# Redesigning a minibinder for a small-conductance mechanosensitive channel

The target, from an Algoriphagus small-conductance mechanosensitive channel and possibly just one domain of it: MDILKTALLEMCRKNKKAFFYPEDILKIMFPEDWDQFLPELKSLLEELLQEGEIVLKSKDPKIQFSELSNYSFKIKCNTKP

The starting binder, 90 residues long: SPEEEEDMRVVREIIDELIPGLSEETKEKILDVMERGFASEPNREEVEKYAEELSEIFEAARSQKPPGMSLPEFAGLFRFLLVLMFLPNN

Predicted complex (target, then binder):
């Protein structure tokens, strides 16, 4: 949890106003095993969504967040002005 | 530059927070690689040289892995440090 949260928040710092694919963090850190960490990433993203710290973007708003492993969602981090 | 100073501060925070058991020697080696990486703004090919340096540090530091962290997670953190070198600042 802490490793992924730290990595995600740093991606937020570097991409303050841009959308990015959160699973790219996993693919970079764990190139052969990234999909086994998707449940942990999903839990982290749910926490950040509930706290209002990120927003989601999908090409199709009907696609559920639970399908992260089969479908890419972008996120943007909320930064205060 | 303020951006490079912030990047180095973040790396230092990541190391201290997530890998508190690293020796000062190991920590200094990581910081040296990261500082040179940030200053050179490497492209993908150039980052390979820094990847080799970080891999050597990781291998030498395997015994310093925190007990609650798996070996793949420990390796993944070194890979994330590598990515920080060429992510653009916005």
């Amino acid at each position: 949890m802490d490793i992924l949260k730290t990595a995600l928040l740093e991606m937020c710092r570097k991409n303050k106003k841009a959308f990015f694919y959160p699973e790219d963090i996993l693919k970079i850190m764990f190139p052969e095993d990234w999909d086994q960490f998707l449940p942990e990433l999903k839990s982290l993203l749910e926490e950040l969504l509930q706290e209002g710290e990120i927003v989601l973007k999908s090409k199709d708003p009907k696609i559920q967040f639970s399908e992260l492993s089969n479908y890419s969602f972008k996120i943007k981090c909320n930064t205060k002005p | 530059s303020p951006e490079e100073e912030e990047d180095m501060r973040v790396v230092r925070e990541i190391i201290d927070e997530l890998i508190p058991g690293l020796s000062e020697e190991t920590k200094e080696k990581i910081l040296d690689v990261m500082e040179r990486g940030f200053a050179s703004e490497p492209n993908r090919e150039e980052v390979e040289k820094y990847a080799e340096e970080l891999s050597e540090i990781f291998e030498a530091a395997r015994s310093q892995k925190p007990p609650g962290m798996s070996l793949p997670e420990f390796a993944g953190l070194f890979r994330f440090l590598l990515v920080l070198m060429f992510l653009p600042n916005n």

The target site is mostly helical, combining hydrophobic residues such as I3, M11, I28 and M29 with charged ones such as E10, R13 and K14. Nothing here was tested at the bench: all structures and binding effects are computed.

Each mutant is built on and compared with the current lead, the best design so far. At first that is the starting binder, which the model cannot place on the target with confidence.

## L84I

Which way does predicted affinity move with L84I?

Result: It stays about where it was.

This replacement in the binder's helix 4 keeps the side chain's size and hydrophobicity. The pose remains uncertain, and the lead is unchanged.

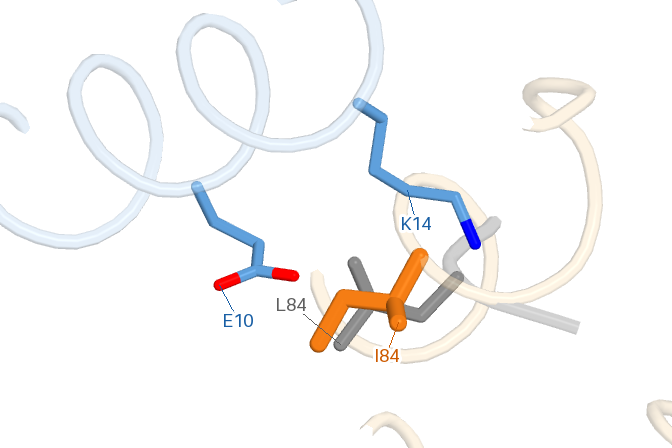
L84I near target E10 and K14, with the old side chain gray, the new one orange and target residues blue. The close-ups each come from a single predicted structure, whose polar contacts are dashed; the discussion ignores those that don't recur across predictions.

## F80A

Is F80A worth synthesizing for tighter predicted binding?

Result: No, it probably binds worse.

Alanine removes a large aromatic ring from helix 4. Losing hydrophobic surface is a plausible cost, but neither version has a reliable pose to confirm it.

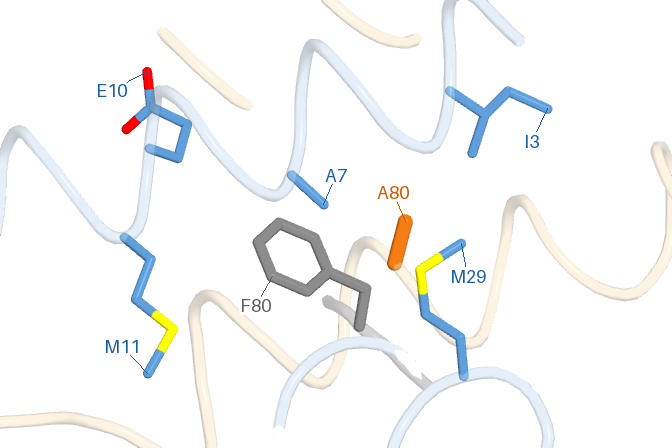
F80A with target I3, A7, E10, M11 and M29.

## E6G/E73A

Would ordering E6G/E73A give me a better binder, by prediction?

Result: No, a worse one is expected.

Helices 1 and 4 each lose a negative charge, and glycine tends to destabilize helices. With the pose still unresolved, neither replacement can be singled out.

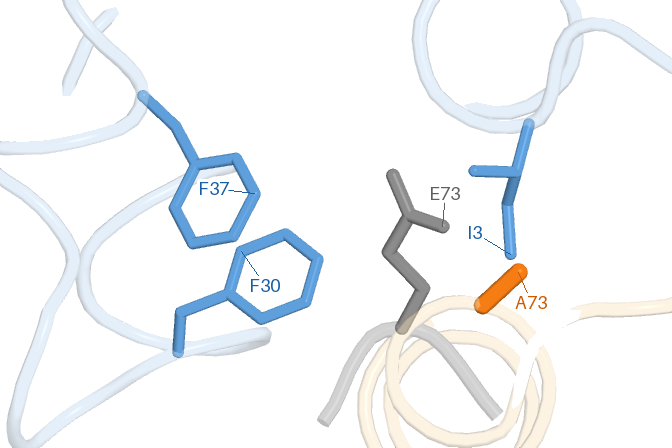
E73A with target I3, F30 and F37.

## N90D

Does N90D compromise predicted binding?

Result: No, it roughly matches the current lead.

The binder's last residue trades an amide for a similarly sized acid. There are still no trustworthy contacts to compare, and N90 stays.

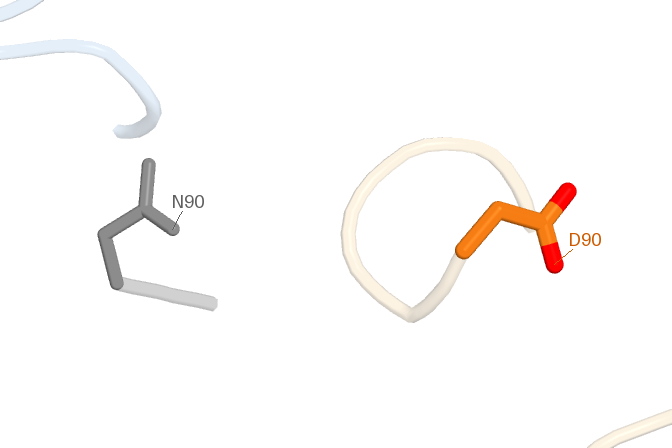
N90D, with the old binder laid onto the new pose and no target residue close enough to draw.

## A75V

Where does A75V take the predicted affinity?

Result: Upward.

The binder now has a confident pose, yet V75, in helix 4, makes no consistent contact with the target. The larger side chain may help indirectly, by filling space within the binder. This mutant becomes the current lead.

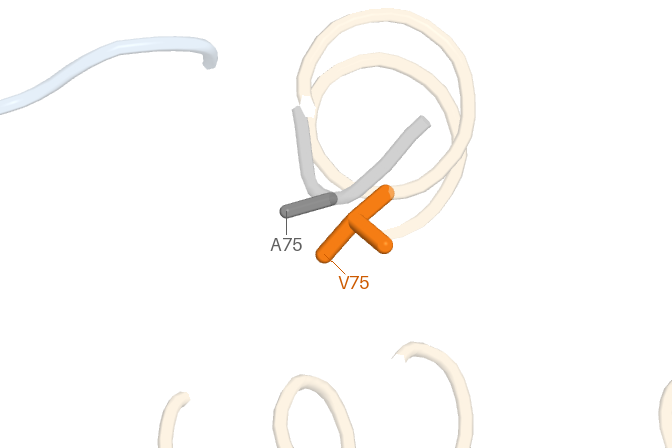
A75V, with no target residue close enough to draw.

## V47I/L54F/V83S

Is V47I/L54F/V83S worth making to tighten predicted binding?

Result: Probably not; modelled binding looks unchanged.

Positions 47 and 54, in helix 3, stay off the interface. In helix 4, serine rests against target I28 as valine did. Binder F74 and L77 lose their contacts with target I3, and L77 also with T6, while binder V10 and L18 pick up target R13 and I3. These shifts may offset each other.

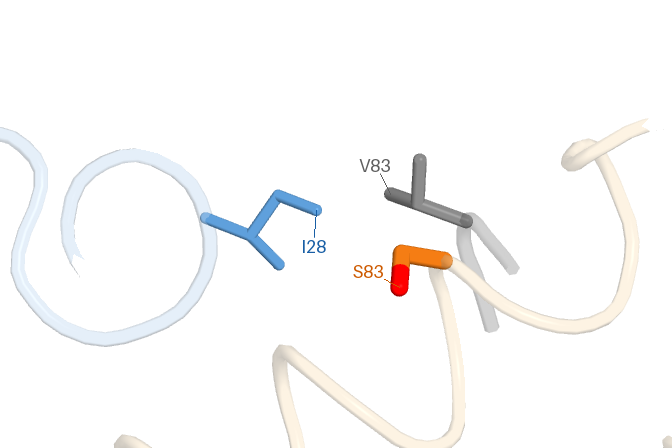
V83S beside target I28.

## S63G

Would ordering S63G get me a better predicted binder?

Result: No, an equivalent one.

Neither serine nor glycine at this helix 3 position holds a contact with the target, which fits the lack of effect.

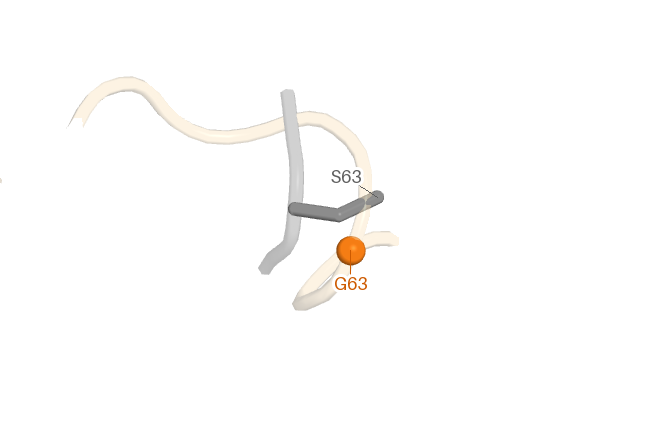
S63G, with no target residue within drawing range.

## V10R/L84N

Does V10R/L84N weaken predicted binding?

Result: No, it comes out about level.

In helix 1, V10 lay against target E10; arginine forms a salt bridge with it but also approaches the positive target R13. L84 covered target E10, M11 and K14, whereas asparagine offers just a hydrogen bond to the E10 backbone. Binder F74 also leaves target I3. Polar gains may balance lost packing, and the lead stands.

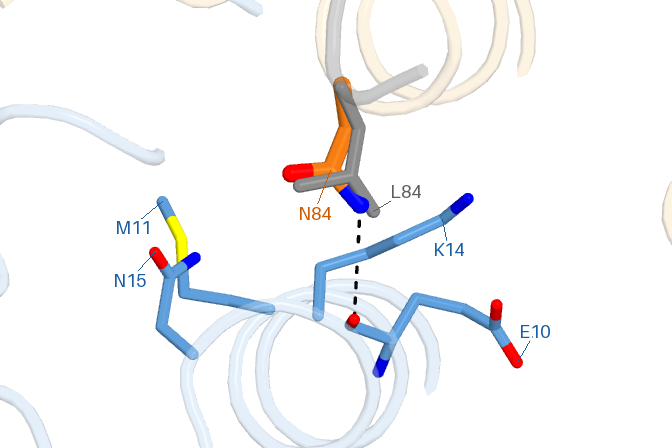
L84N with target E10, M11, K14 and N15.

## L71V

Which way does L71V push predicted affinity?

Result: Sharply downward.

L71, in helix 4, has no stable contact with the target, yet with valine the confident pose disappears. The leucine may support the binder's own fold in a way the shorter, branched valine cannot.

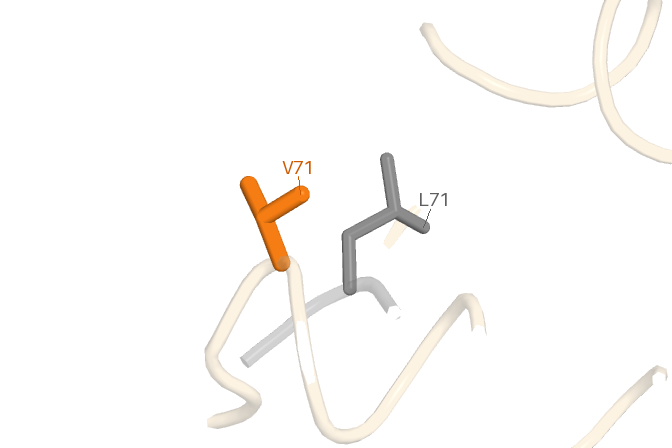
L71V, with no target residue near enough to show.

## L54F

Is L54F alone worth synthesizing for tighter predicted binding?

Result: No, it probably binds worse.

This helix 3 position remains off the interface. As in the triple mutant, binder F74 and L77 lose their hold around target I3 and T6, suggesting that the ring shifts the binder from within. The triple may have compensated through its other replacements; the contact between binder L18 and target I3 is not gained here.

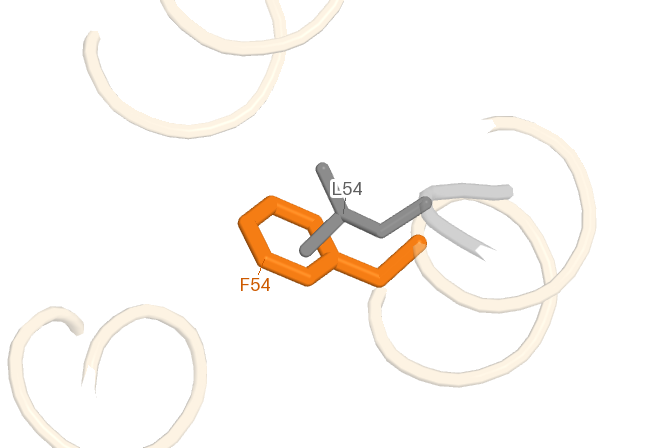
L54F, with the old binder laid onto the new pose and no target residue close enough to draw.

## L87M

Would ordering L87M give me a better binder, according to the model?

Result: Yes, a better one is predicted.

In the binder's tail loop, both leucine and methionine pack against target M11. The flexible methionine may fit more comfortably, though the contacts do not show why it wins. L87M joins the lead.

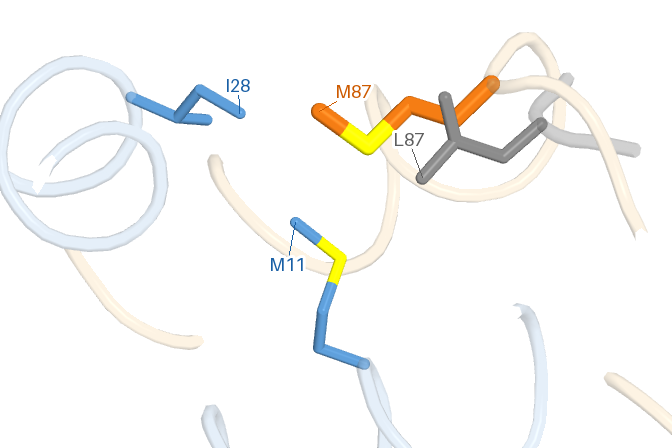
L87M with target M11 and I28.

## V10I/F74L

Does V10I/F74L compromise predicted binding?

Result: No, it is an improvement.

Binder position 10 switches its packing from target E10 to R13, while L74 in helix 4 keeps the contact F74 had with target I3. Farther away, binder N90 gains hydrogen bonds to target N15 and the K16 backbone. The credit cannot be divided, and both replacements are carried forward.

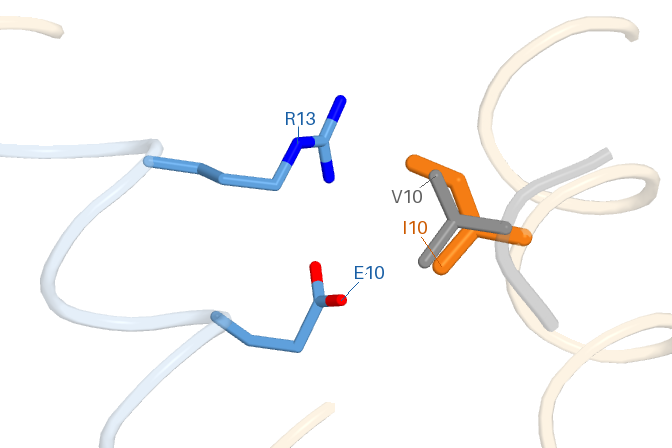
V10I with target E10 and R13.

## I14L/M87R

How does predicted affinity respond to I14L/M87R?

Result: It falls steeply.

Binder I14, in helix 1, packed against target T6 and E10; leucine loses both. M87 made a backbone hydrogen bond to target K14, while arginine puts a positive charge beside that lysine. Binder L18 and M69 also lose contacts. Poorer packing and repulsion probably outweigh new salt bridges from binder D7 to target R13 and K14.

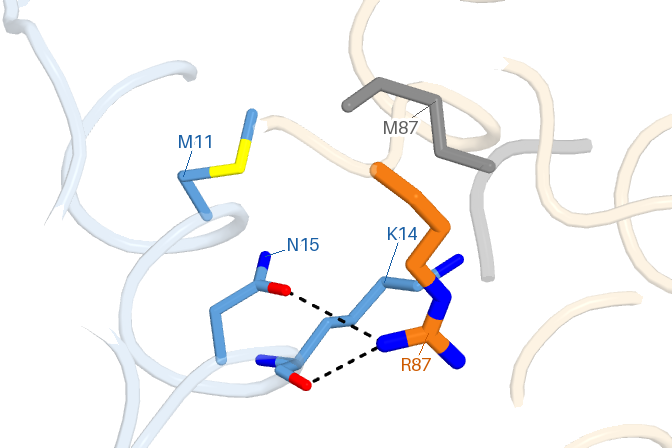
M87R with target M11, K14 and N15.

## P72V/F80W

Is P72V/F80W worth making if I want tighter predicted binding?

Result: No, it probably binds far worse.

Binder P72, in helix 4, only grazed target F30, but F80 nestled among target A7, M11, I25, I28 and M29. The mutant has no dependable pose. Tryptophan may crowd that pocket, or losing proline may disturb the helix.

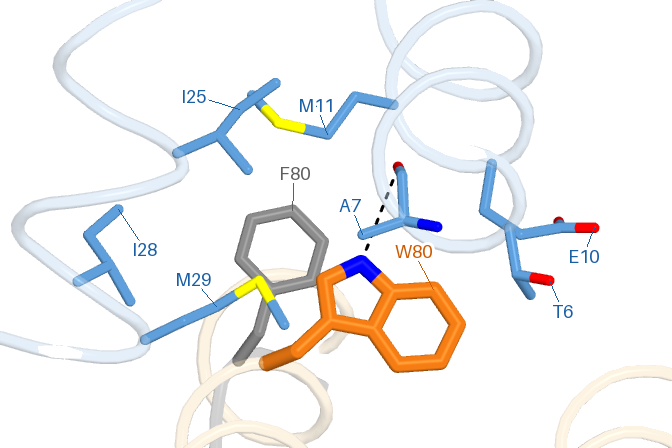
F80W with target T6, A7, E10, M11, I25, I28 and M29.

## N89D

Would ordering N89D improve on my current lead in the model?

Result: No, an equivalent binder is predicted.

This tail residue keeps packing on target K14 and exchanges a hydrogen bond with it for a salt bridge. Binder R9 also comes near the like-charged target R13. The trade appears even, so N89 stays.

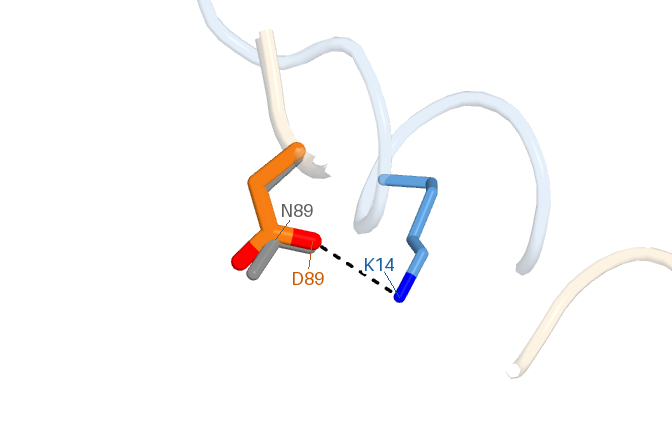
N89D beside target K14.

## I14L/L77Q

Does I14L/L77Q compromise predicted binding?

Result: Yes, severely.

Binder L77, in helix 4, sat against target I3, T6 and A7, which the polar glutamine only brushes. L14 scarcely reaches target T6, and binder L18 and L74 lose contacts too. This largely hydrophobic patch seems to come loose. Both I14L mutants fare badly, but that replacement is never tested alone.

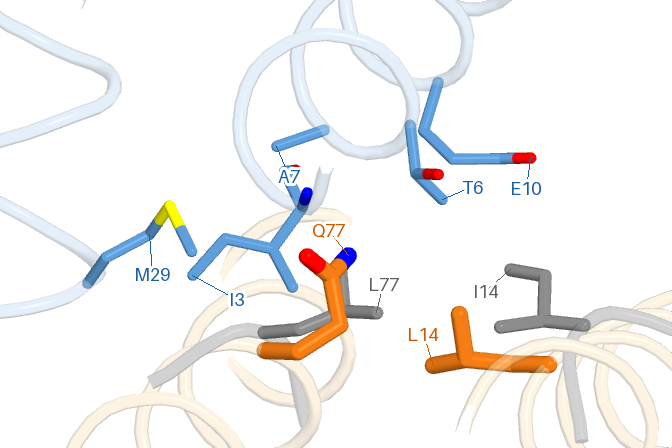
L77Q and I14L with target I3, T6, A7, E10 and M29.

## F80W/N90L

In which direction does F80W/N90L move predicted affinity?

Result: Downward.

This time W80 keeps the pocket contacts of F80 and adds a hydrogen bond to the target A7 backbone, so tryptophan can fit. L90, however, loses the hydrogen bonds N90 made with target K14, N15 and K16, and binder M87 and N89 lose theirs to K14. A released tail is a plausible cause, though W80 may contribute.

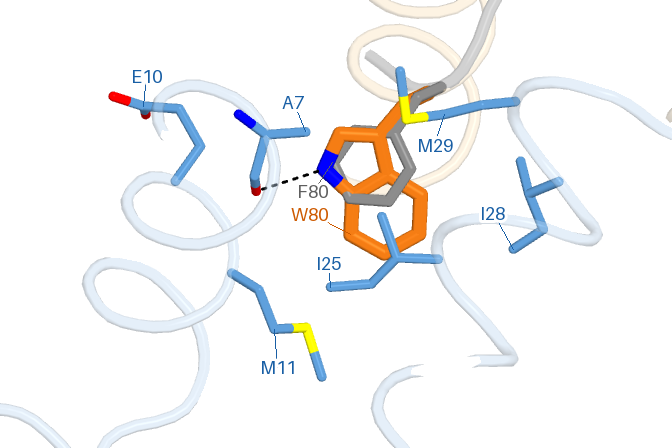
F80W with target A7, E10, M11, I25, I28 and M29.

## D7N/N43D/M85A

Is D7N/N43D/M85A worth synthesizing for tighter predicted binding?

Result: Yes, likely worth it.

Binder positions 7, in helix 1, and 43, in a loop, have no lasting target contact before or after. A85, in helix 4, keeps the backbone hydrogen bond M85 made to target K14. The only addition brings binder R9 near the like-charged target R13, so the contacts leave the gain unexplained. All three replacements enter the lead.

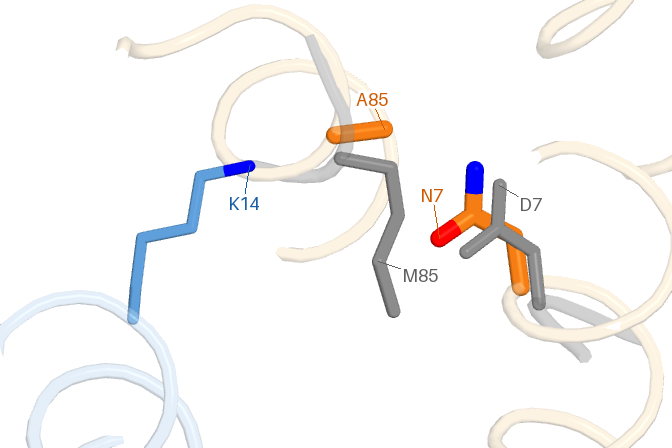
M85A and D7N with target K14.

## L84V/A85E

Would ordering L84V/A85E give me a better predicted binder?

Result: No, a worse one.

Valine still touches target K14 but loses the packing of L84 on target E10 and M11. E85 gains a salt bridge to target R13 while approaching the negative E10. Both positions lose their backbone hydrogen bonds to K14, which may be the larger cost.

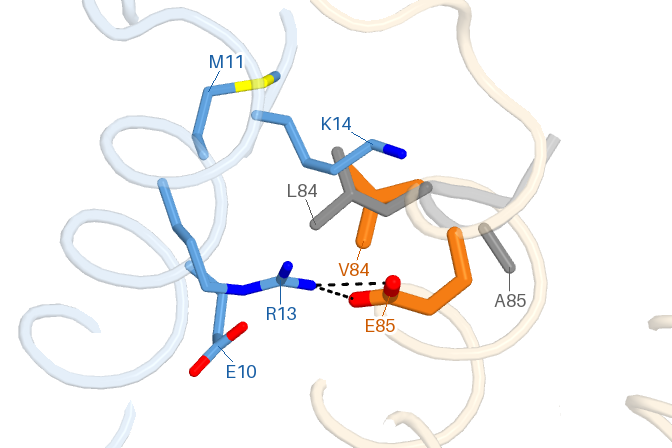
L84V and A85E with target E10, M11, R13 and K14.

## The final design

The best design carries D7N/V10I/N43D/F74L/A75V/M85A/L87M. It is predicted to bind far better than the start, with a confident interface.

Its sequence: SPEEEENMRIVREIIDELIPGLSEETKEKILDVMERGFASEPDREEVEKYAEELSEIFEAARSQKPPGMSLPELVGLFRFLLVLAFMPNN

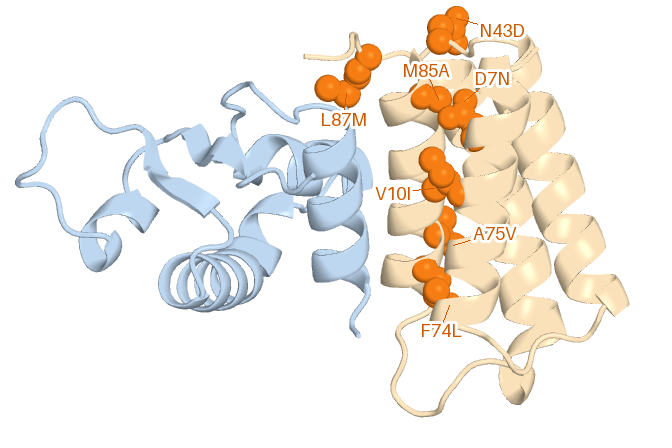
The final complex, target pale blue and binder pale orange, with side chains that differ from the start as orange spheres.

## What this target wants

The predictions favor a hydrophobic face on binder helix 4: phenylalanine at 80 among target A7, M11, I25, I28 and M29, leucines at 74 and 77 against target I3, and leucine at 84 across target E10, M11 and K14. From helix 1, isoleucines at 10 and 14 cover target R13, T6 and E10, while binder E6 pairs with R13.

At the tail, the model favors methionine at 87 and polar residues at 89 and 90. Together with the backbone of binder residues 84, 85 and 87, these last two hydrogen-bond to the target loop region from K14 to K17. Away from the interface, it prefers valine at 75 and leucines at 54 and 71.

The predictions argue against shrinking F80 and, on evidence from paired replacements, against leucine at 14, glutamine at 77, arginine at 87 or leucine at 90. No mutant whose replacement forms a new salt bridge comes out ahead, so preserving packing and the tail's hydrogen bonds looks more promising than adding charge.